Interviewer: What is the target, and where is its site?

Designer: It is a nitrite reductase/ring-hydroxylating ferredoxin subunit from Krasilnikovia cinnamomea, possibly one domain of it. The site combines strands and loops, mixing hydrophobic and charged residues. Every structure and binding effect here is computed, not measured.

Interviewer: The target sequence is: MLGACSDGDLDADPTETAPSVTDPPAPVATSERPPTPLTTTDEVPVGGGVVVADVLVVQPTAGRFHAFSAVCPHQGGPVRPPINGMMTCSWHNSRFRDGDGTLLSGPARTGLRRIPLRIDGKKILMP

The starting nanobody, our first baseline, is: EVQLVESGGGLVQAGGSLRLSCVASGIDIGLSIMAWYRQPPGNERDWVATIGVYSTAYADSVKGRFTVSRDNAKNTLYLQMNSLEPEDTATYYCWDYDRDIWGQGTLVTVSS

Predicted starting complex, target first:
Amino acid sequence: MLGACSDGDLDADPTETAPSVTDPPAPVATSERPPTPLTTTDEVPVGGGVVVADVLVVQPTAGRFHAFSAVCPHQGGPVRPPINGMMTCSWHNSRFRDGDGTLLSGPARTGLRRIPLRIDGKKILMP
Amino acid sequence: EVQLVESGGGLVQAGGSLRLSCVASGIDIGLSIMAWYRQPPGNERDWVATIGVYSTAYADSVKGRFTVSRDNAKNTLYLQMNSLEPEDTATYYCWDYDRDIWGQGTLVTVSS
């Protein structure tokens, strides 16, 4: 197996899901909101994650946190916290890398949507 | 036109119950992360509850008393508020996180 054709199978990730950067806003005033609480750093296992209101918060390595939609882009099934670096949808086993949400395998055609986080002390918030 | 419209607010005595509705039009909220916020008079908006497709989360001050739910056939978000206290007096807003769209609010006044 050679260079560009090699699949030592790191998923060649075409996209990181960005939260709604291009979404046109409705004509509703939204200028100021408090950040939405999700969890605390102590509650997110290293190498694992927790799901709060369909936000999957993960800690692939100690002190590094990411969040994704826990709703699978295939048909909306629930995505479970990572095991061995992979988040898996329970309906059809689409698999996603915990570090960036990229699609690894399965019927989904895209990675998970990334959700921005803010960490304030031990609090993990959705801004 | 895309909008969220809250209703069901009003005056209620402490210990009473209300159910708020948030009807979405122009968008389908069935897979959205949706939330309720409230703004007490003279204060900033405070988070109340968040609902996804499979799970919910609540502020500690409302756990056990408030229940958020969604009826996708009616494209409507609900907040059932039980055991109301005067501290629950606020304008209540629904919010679509995915589209960053807020409703106009519905006023809840809880008298003692």
């Amino acid at each position: 197996m050679l260079g560009a054709c090699s699949d030592g199978d790191l998923d060649a990730d075409p996209t990181e899901t960005a939260p709604s950067v291009t979404d046109p806003p409705a004509p509703v005033a939204t200028s100021e909101r408090p950040p939405t609480p999700l969890t605390t750093t102590d509650e997110v296992p290293v190498g694992g994650g927790v799901v709060v209101a369909d936000v999957l918060v993960v800690q692939p390595t100690a002190g590094r946190f990411h969040a994704f939609s826990a709703v699978c882009p295939h048909q909306g099934g629930p995505v479970r916290p990572p095991i061995n670096g992979m988040m898996t949808c329970s309906w059809h086993n689409s698999r996603f890398r915990d570090g960036d949400g990229t699609l690894l395998s399965g019927p989904a055609r895209t990675g998970l949507r990334r959700i921005p986080l803010r960490i304030d002390g031990k609090k993990i918030l959705m801004p | 036109e895309v909008q969220l419209v809250e209703s069901g607010g009003g005056l209620v005595q402490a210990g009473g119950s209300l159910r708020l509705s948030c009807v979405a039009s122009g968008i389908d909220i069935g897979l959205s992360i949706m939330a309720w916020y409230r703004q007490p008079p003279g204060n900033e908006r405070d988070w109340v509850a968040t609902i996804g497709v499979y799970s919910t989360a609540y502020a500690d001050s409302v756990k056990g008393r408030f229940t958020v739910s969604r009826d996708n056939a009616k494209n409507t978000l609900y907040l059932q508020m039980n055991s109301l206290e005067p501290e629950d007096t606020a304008t209540y807003y629904c919010w679509d996180y995915d589209r960053d769209i807020w409703g106009q609010g519905t006023l809840v006044t809880v008298s003692s």

Numbering runs sequentially along each chain. What does G52M, in the binder's CDR2, do?

Designer: Predicted binding is sharply reduced. Gly52 only grazes the target's Ala53 and Asp54, and methionine leaves no reliable pose. There may be little room for a side chain.

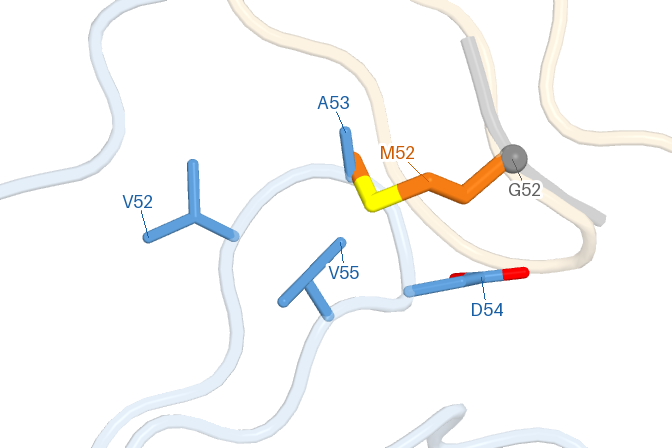
G52M overlaid on the baseline pose near target Ala53 and Asp54, with old side chains gray, new ones orange and target residues blue. Here and below, any dashes link polar atoms that lie close in one sampled model; only those that persist from model to model count as bonds in the text.

Interviewer: And the shorter side chain of G52V?

Designer: Again predicted binding is greatly reduced, with no dependable pose. Valine may also crowd the target, or the loop may need a backbone shape that glycine adopts more easily.

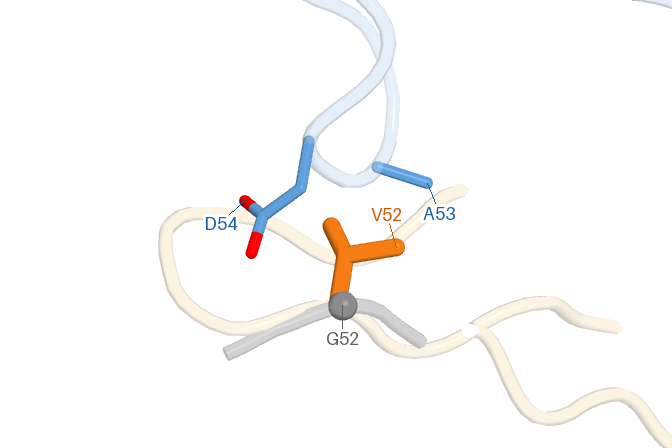
G52V overlaid on the baseline pose near target Ala53 and Asp54.

Interviewer: What about Y54V, D98Q and R99K together?

Designer: Predicted binding is much reduced, and placement becomes uncertain. In the baseline, binder Tyr54 lies against target Asp54, Gly77 and Pro78 and hydrogen-bonds to Gly76's backbone. In CDR3, Asp98 forms a salt bridge with target Arg113, while Arg99 has no lasting contact. Losing the ring or the charge could matter.

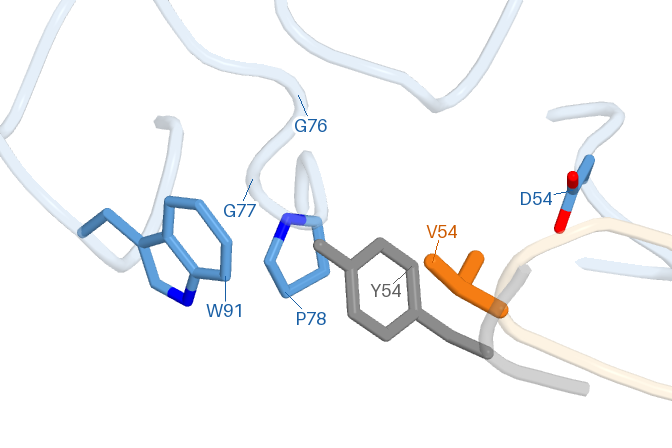
Y54V beside target Asp54, Gly76, Gly77 and Pro78.

Interviewer: How does S55E fare?

Designer: It reduces predicted binding. Binder Ser55 hydrogen-bonds to target Asp54 and the backbone there and at Ala53. Glutamate gives no trustworthy pose, perhaps because it is longer and brings negative charge beside an aspartate.

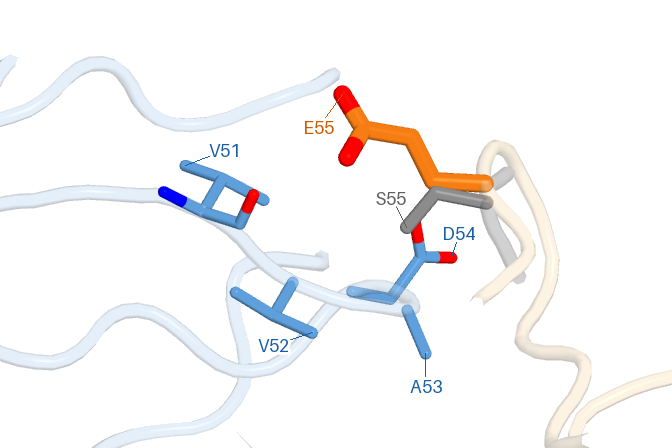
S55E beside target Ala53 and Asp54.

Interviewer: And Y54L by itself?

Designer: Predicted binding is reduced, and the pose is uncertain. Leucine is hydrophobic, but lacks the flat ring and hydroxyl that probably suit the target's Gly76 to Pro78 stretch.

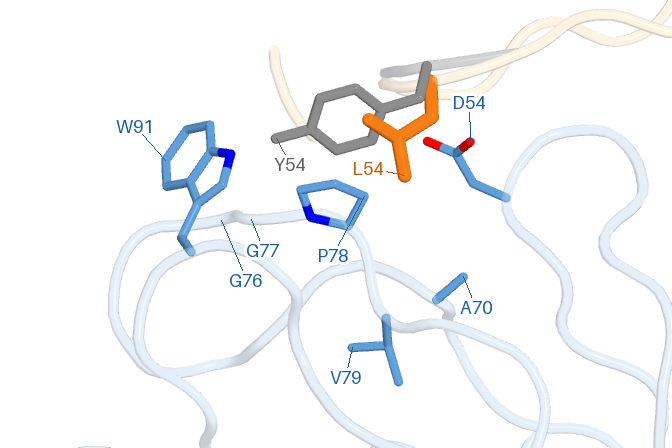
Y54L overlaid on the baseline pose near target Gly76, Gly77 and Pro78.

Interviewer: What happens with I33P, A57L and I101F?

Designer: This candidate has heavily reduced predicted binding and no settled pose. The binder's Ile33 brushes target Ala53, Val55 and Ile115, its Ala57 brushes Val52 and Ala53, and its Ile101 makes no steady contact. Proline might distort CDR1, but these faint contacts don't identify a cause.

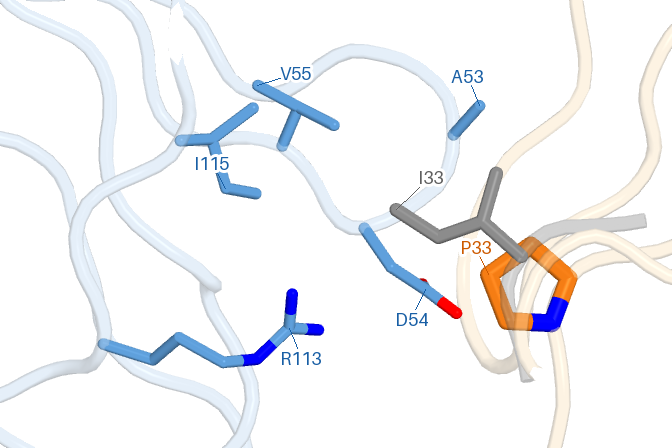
I33P near target Ala53, Val55 and Ile115.

Interviewer: How about G52N, S55R and Y97I?

Designer: Predicted binding is strongly reduced, without a credible pose. Larger residues replace Gly52 and the hydrogen-bonding Ser55, while CDR3 loses the Tyr97 ring that rests on target Met126. Any of these could contribute.

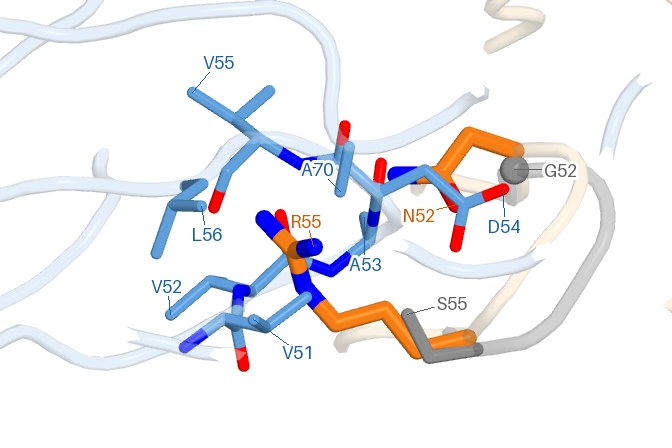
S55R and G52N overlaid on the baseline pose near target Ala53 and Asp54.

Interviewer: What does D98G do alone?

Designer: It leaves predicted binding greatly reduced and the pose unresolved. Glycine cannot pair with target Arg113, suggesting that the salt bridge matters, though a looser CDR3 could also hurt.

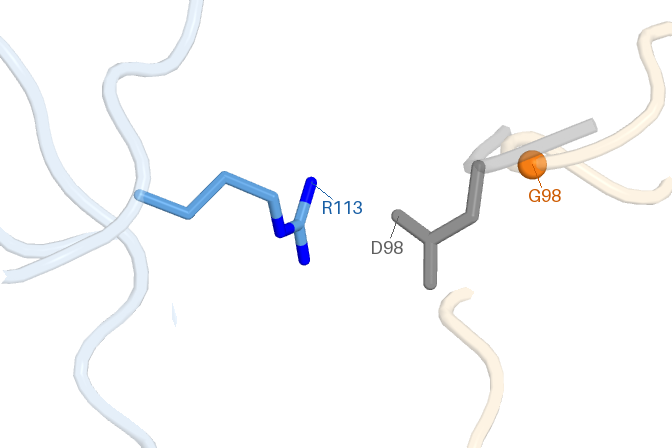
D98G near target Arg113.

Interviewer: And T56S, in CDR2?

Designer: Predicted binding is improved, making this the baseline. Threonine and serine both just skim target Ala53, so the contacts don't explain the gain.

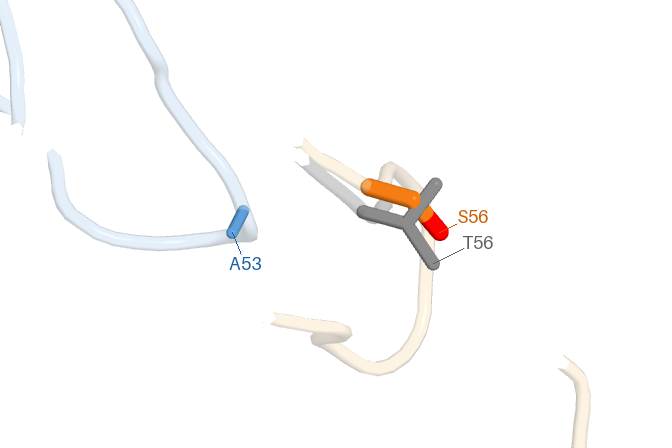
T56S beside target Ala53.

Interviewer: What comes of Y97W?

Designer: Predicted binding is greatly improved, and the mutation is carried forward. In the current baseline, Tyr97 rests on target Ile115 and Met126. Tryptophan keeps that packing, extends it to Arg33, and hydrogen-bonds through its backbone to Arg33 and to the backbone of Pro127. Its broader ring probably covers this largely hydrophobic patch better.

Elsewhere, binder Trp95 gains packing with target Pro34 and Ser55 gains a backbone hydrogen bond to Asp54, while Tyr37 loses its bond to Pro34's backbone.

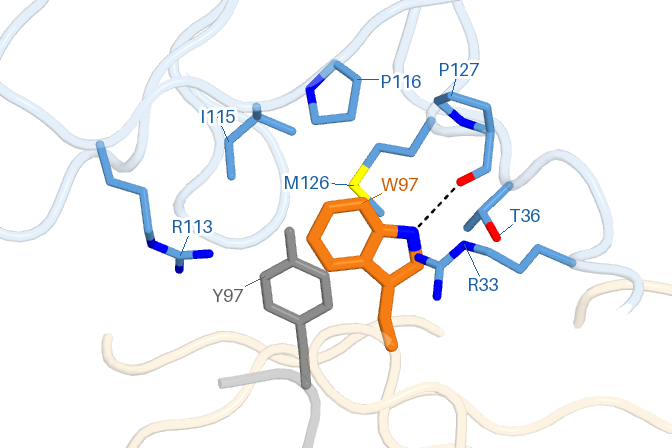
Y97W among target Arg33, Ile115, Met126 and Pro127.

Interviewer: And W97A at that position?

Designer: Predicted binding is severely reduced, with no convincing pose. A methyl group cannot span target Arg33, Ile115 and Met126, which suggests that the ring anchors CDR3.

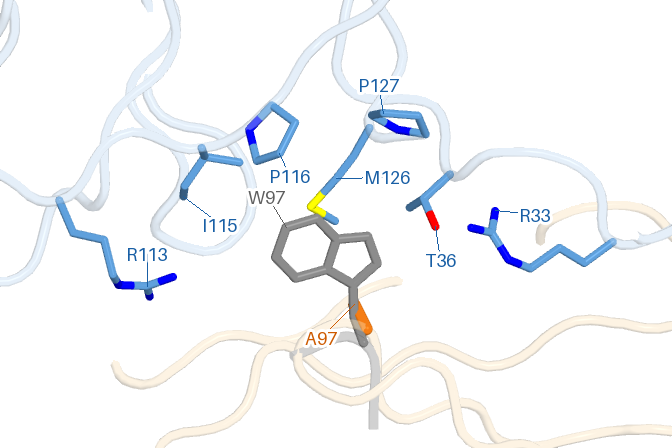
W97A among target Arg33, Ile115 and Met126.

Interviewer: What about combining S55I, D98G and D100W?

Designer: Together they greatly reduce predicted binding. Ile55 presses against target Asp54 and keeps a backbone hydrogen bond, but loses serine's others. Gly98 hardly reaches Arg113, and Trp100 gives up aspartate's packing and salt bridge with target Arg33.

The pose also shifts, costing the binder's Tyr37, Tyr54 and Trp95 their respective contacts with target Pro35, Gly77 and Pro34. D98G is harmful alone, so the other mutations' shares are unclear.

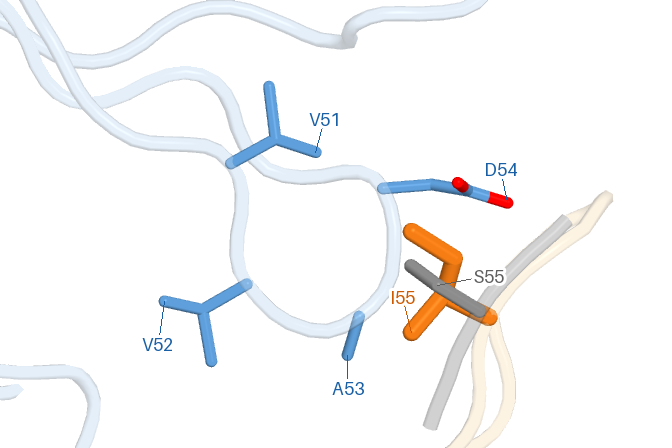
S55I beside target Ala53 and Asp54.

Interviewer: How does A57S compare with the baseline?

Designer: Predicted binding is reduced. Binder Ala57 lightly touches target Val52 and Ala53, whereas serine touches only Val52, and nearby Ser55 loses a hydrogen bond to Asp54. A hydroxyl may suit these nonpolar neighbors poorly.

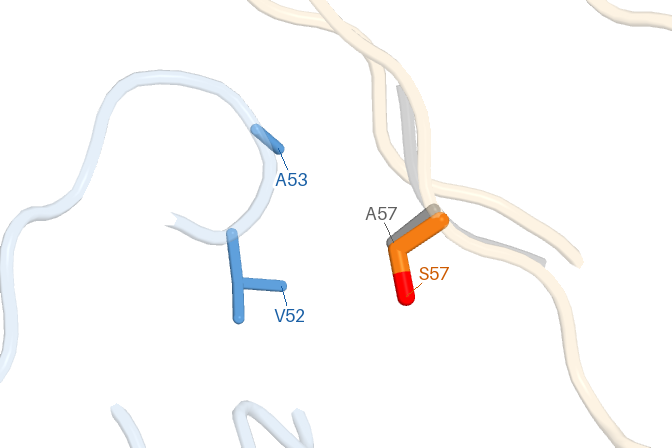
A57S beside target Val52 and Ala53.

Interviewer: What do I29L, L31F and S56A do?

Designer: They improve predicted binding, and all enter the baseline. In CDR1, Phe31 settles against target Val71 and Gly76, where leucine has no steady contact. Position 29 still makes none, and Ala56 skims target Ala53 as serine does. Binder Trp102 also gains a hydrogen bond to target Glu32's backbone. The new aromatic packing is a plausible cause, but no candidate isolates it.

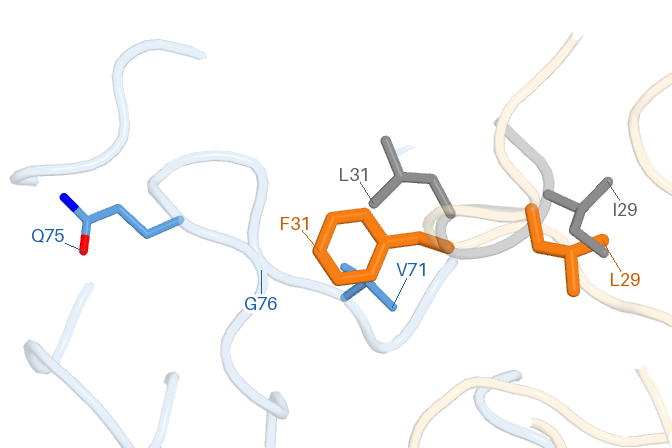
L31F and I29L, with target Val71, Gln75 and Gly76.

Interviewer: And G52E?

Designer: Predicted binding is drastically reduced, and no clear pose emerges. Glutamate might be repelled by target Asp54, but neutral replacements do poorly too, pointing to space or backbone shape.

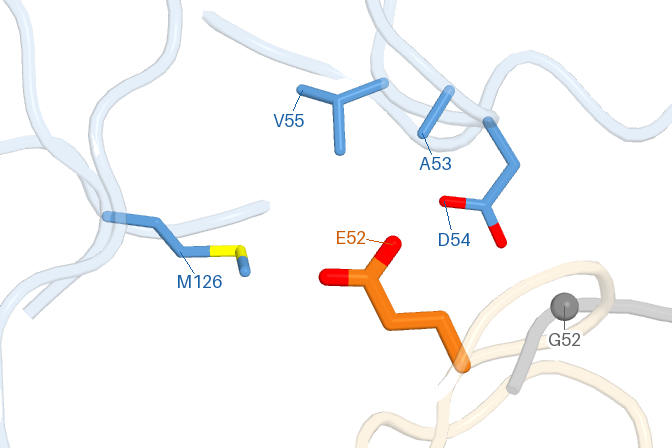
G52E near target Ala53 and Asp54.

Interviewer: What about W97F?

Designer: With phenylalanine, predicted binding is reduced. It keeps packing against target Ile115 and Met126, but loses tryptophan's contacts with Arg33 and Pro116, including the backbone hydrogen bond to Arg33. Binder Trp95 and Asp100 lose packing, and Trp102 loses its Glu32 bond. A new Tyr37 bond to Pro34's backbone and Trp102 packing against Arg33 apparently don't compensate for the smaller ring.

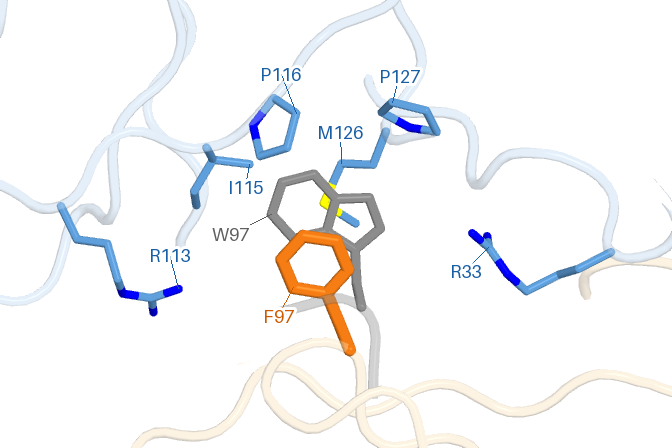
W97F among target Arg33, Ile115, Pro116 and Met126.

Interviewer: Which design is best overall?

Designer: The one carrying I29L, L31F, S56A and Y97W. Its predicted binding is greatly improved over the start, and its modelled interface is confident.

Its sequence is: EVQLVESGGGLVQAGGSLRLSCVASGIDLGFSIMAWYRQPPGNERDWVATIGVYSAAYADSVKGRFTVSRDNAKNTLYLQMNSLEPEDTATYYCWDWDRDIWGQGTLVTVSS

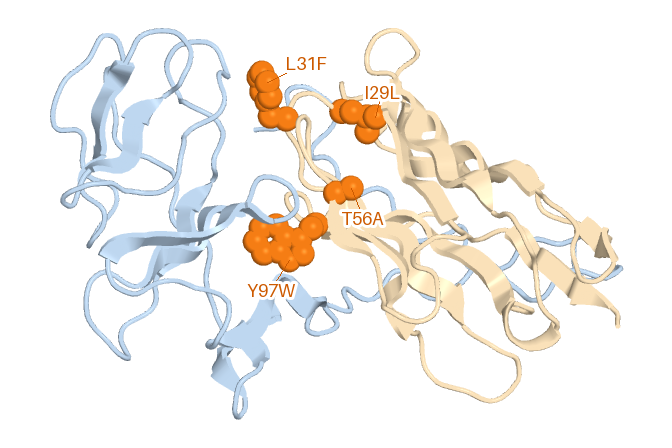
The final complex, with the target pale blue, the binder pale orange and changed side chains as orange spheres.

Interviewer: So what does this target want from a binder?

Designer: The predictions favor tryptophan at binder position 97, covering target Arg33, Ile115, Pro116 and Met126, with Asp98 and Asp100 pairing with target Arg113 and Arg33. In CDR2, they favor Gly52, the Tyr54 ring against target Gly77 and Pro78, Ser55 hydrogen-bonding around target Asp54, and small residues at 56 and 57, with alanine preferred to serine at 57.

Phe31 adds contact with target Val71 and Gly76, though its separate benefit is uncertain. Binder Tyr37, Trp47, Trp95 and Trp102, never varied here, line the target's Glu32 to Pro37 stretch. The predictions argue against adding a side chain at binder position 52, an aliphatic residue at 54, glutamate at 55, anything smaller than tryptophan at 97, or stripping the acidic side chain from 98.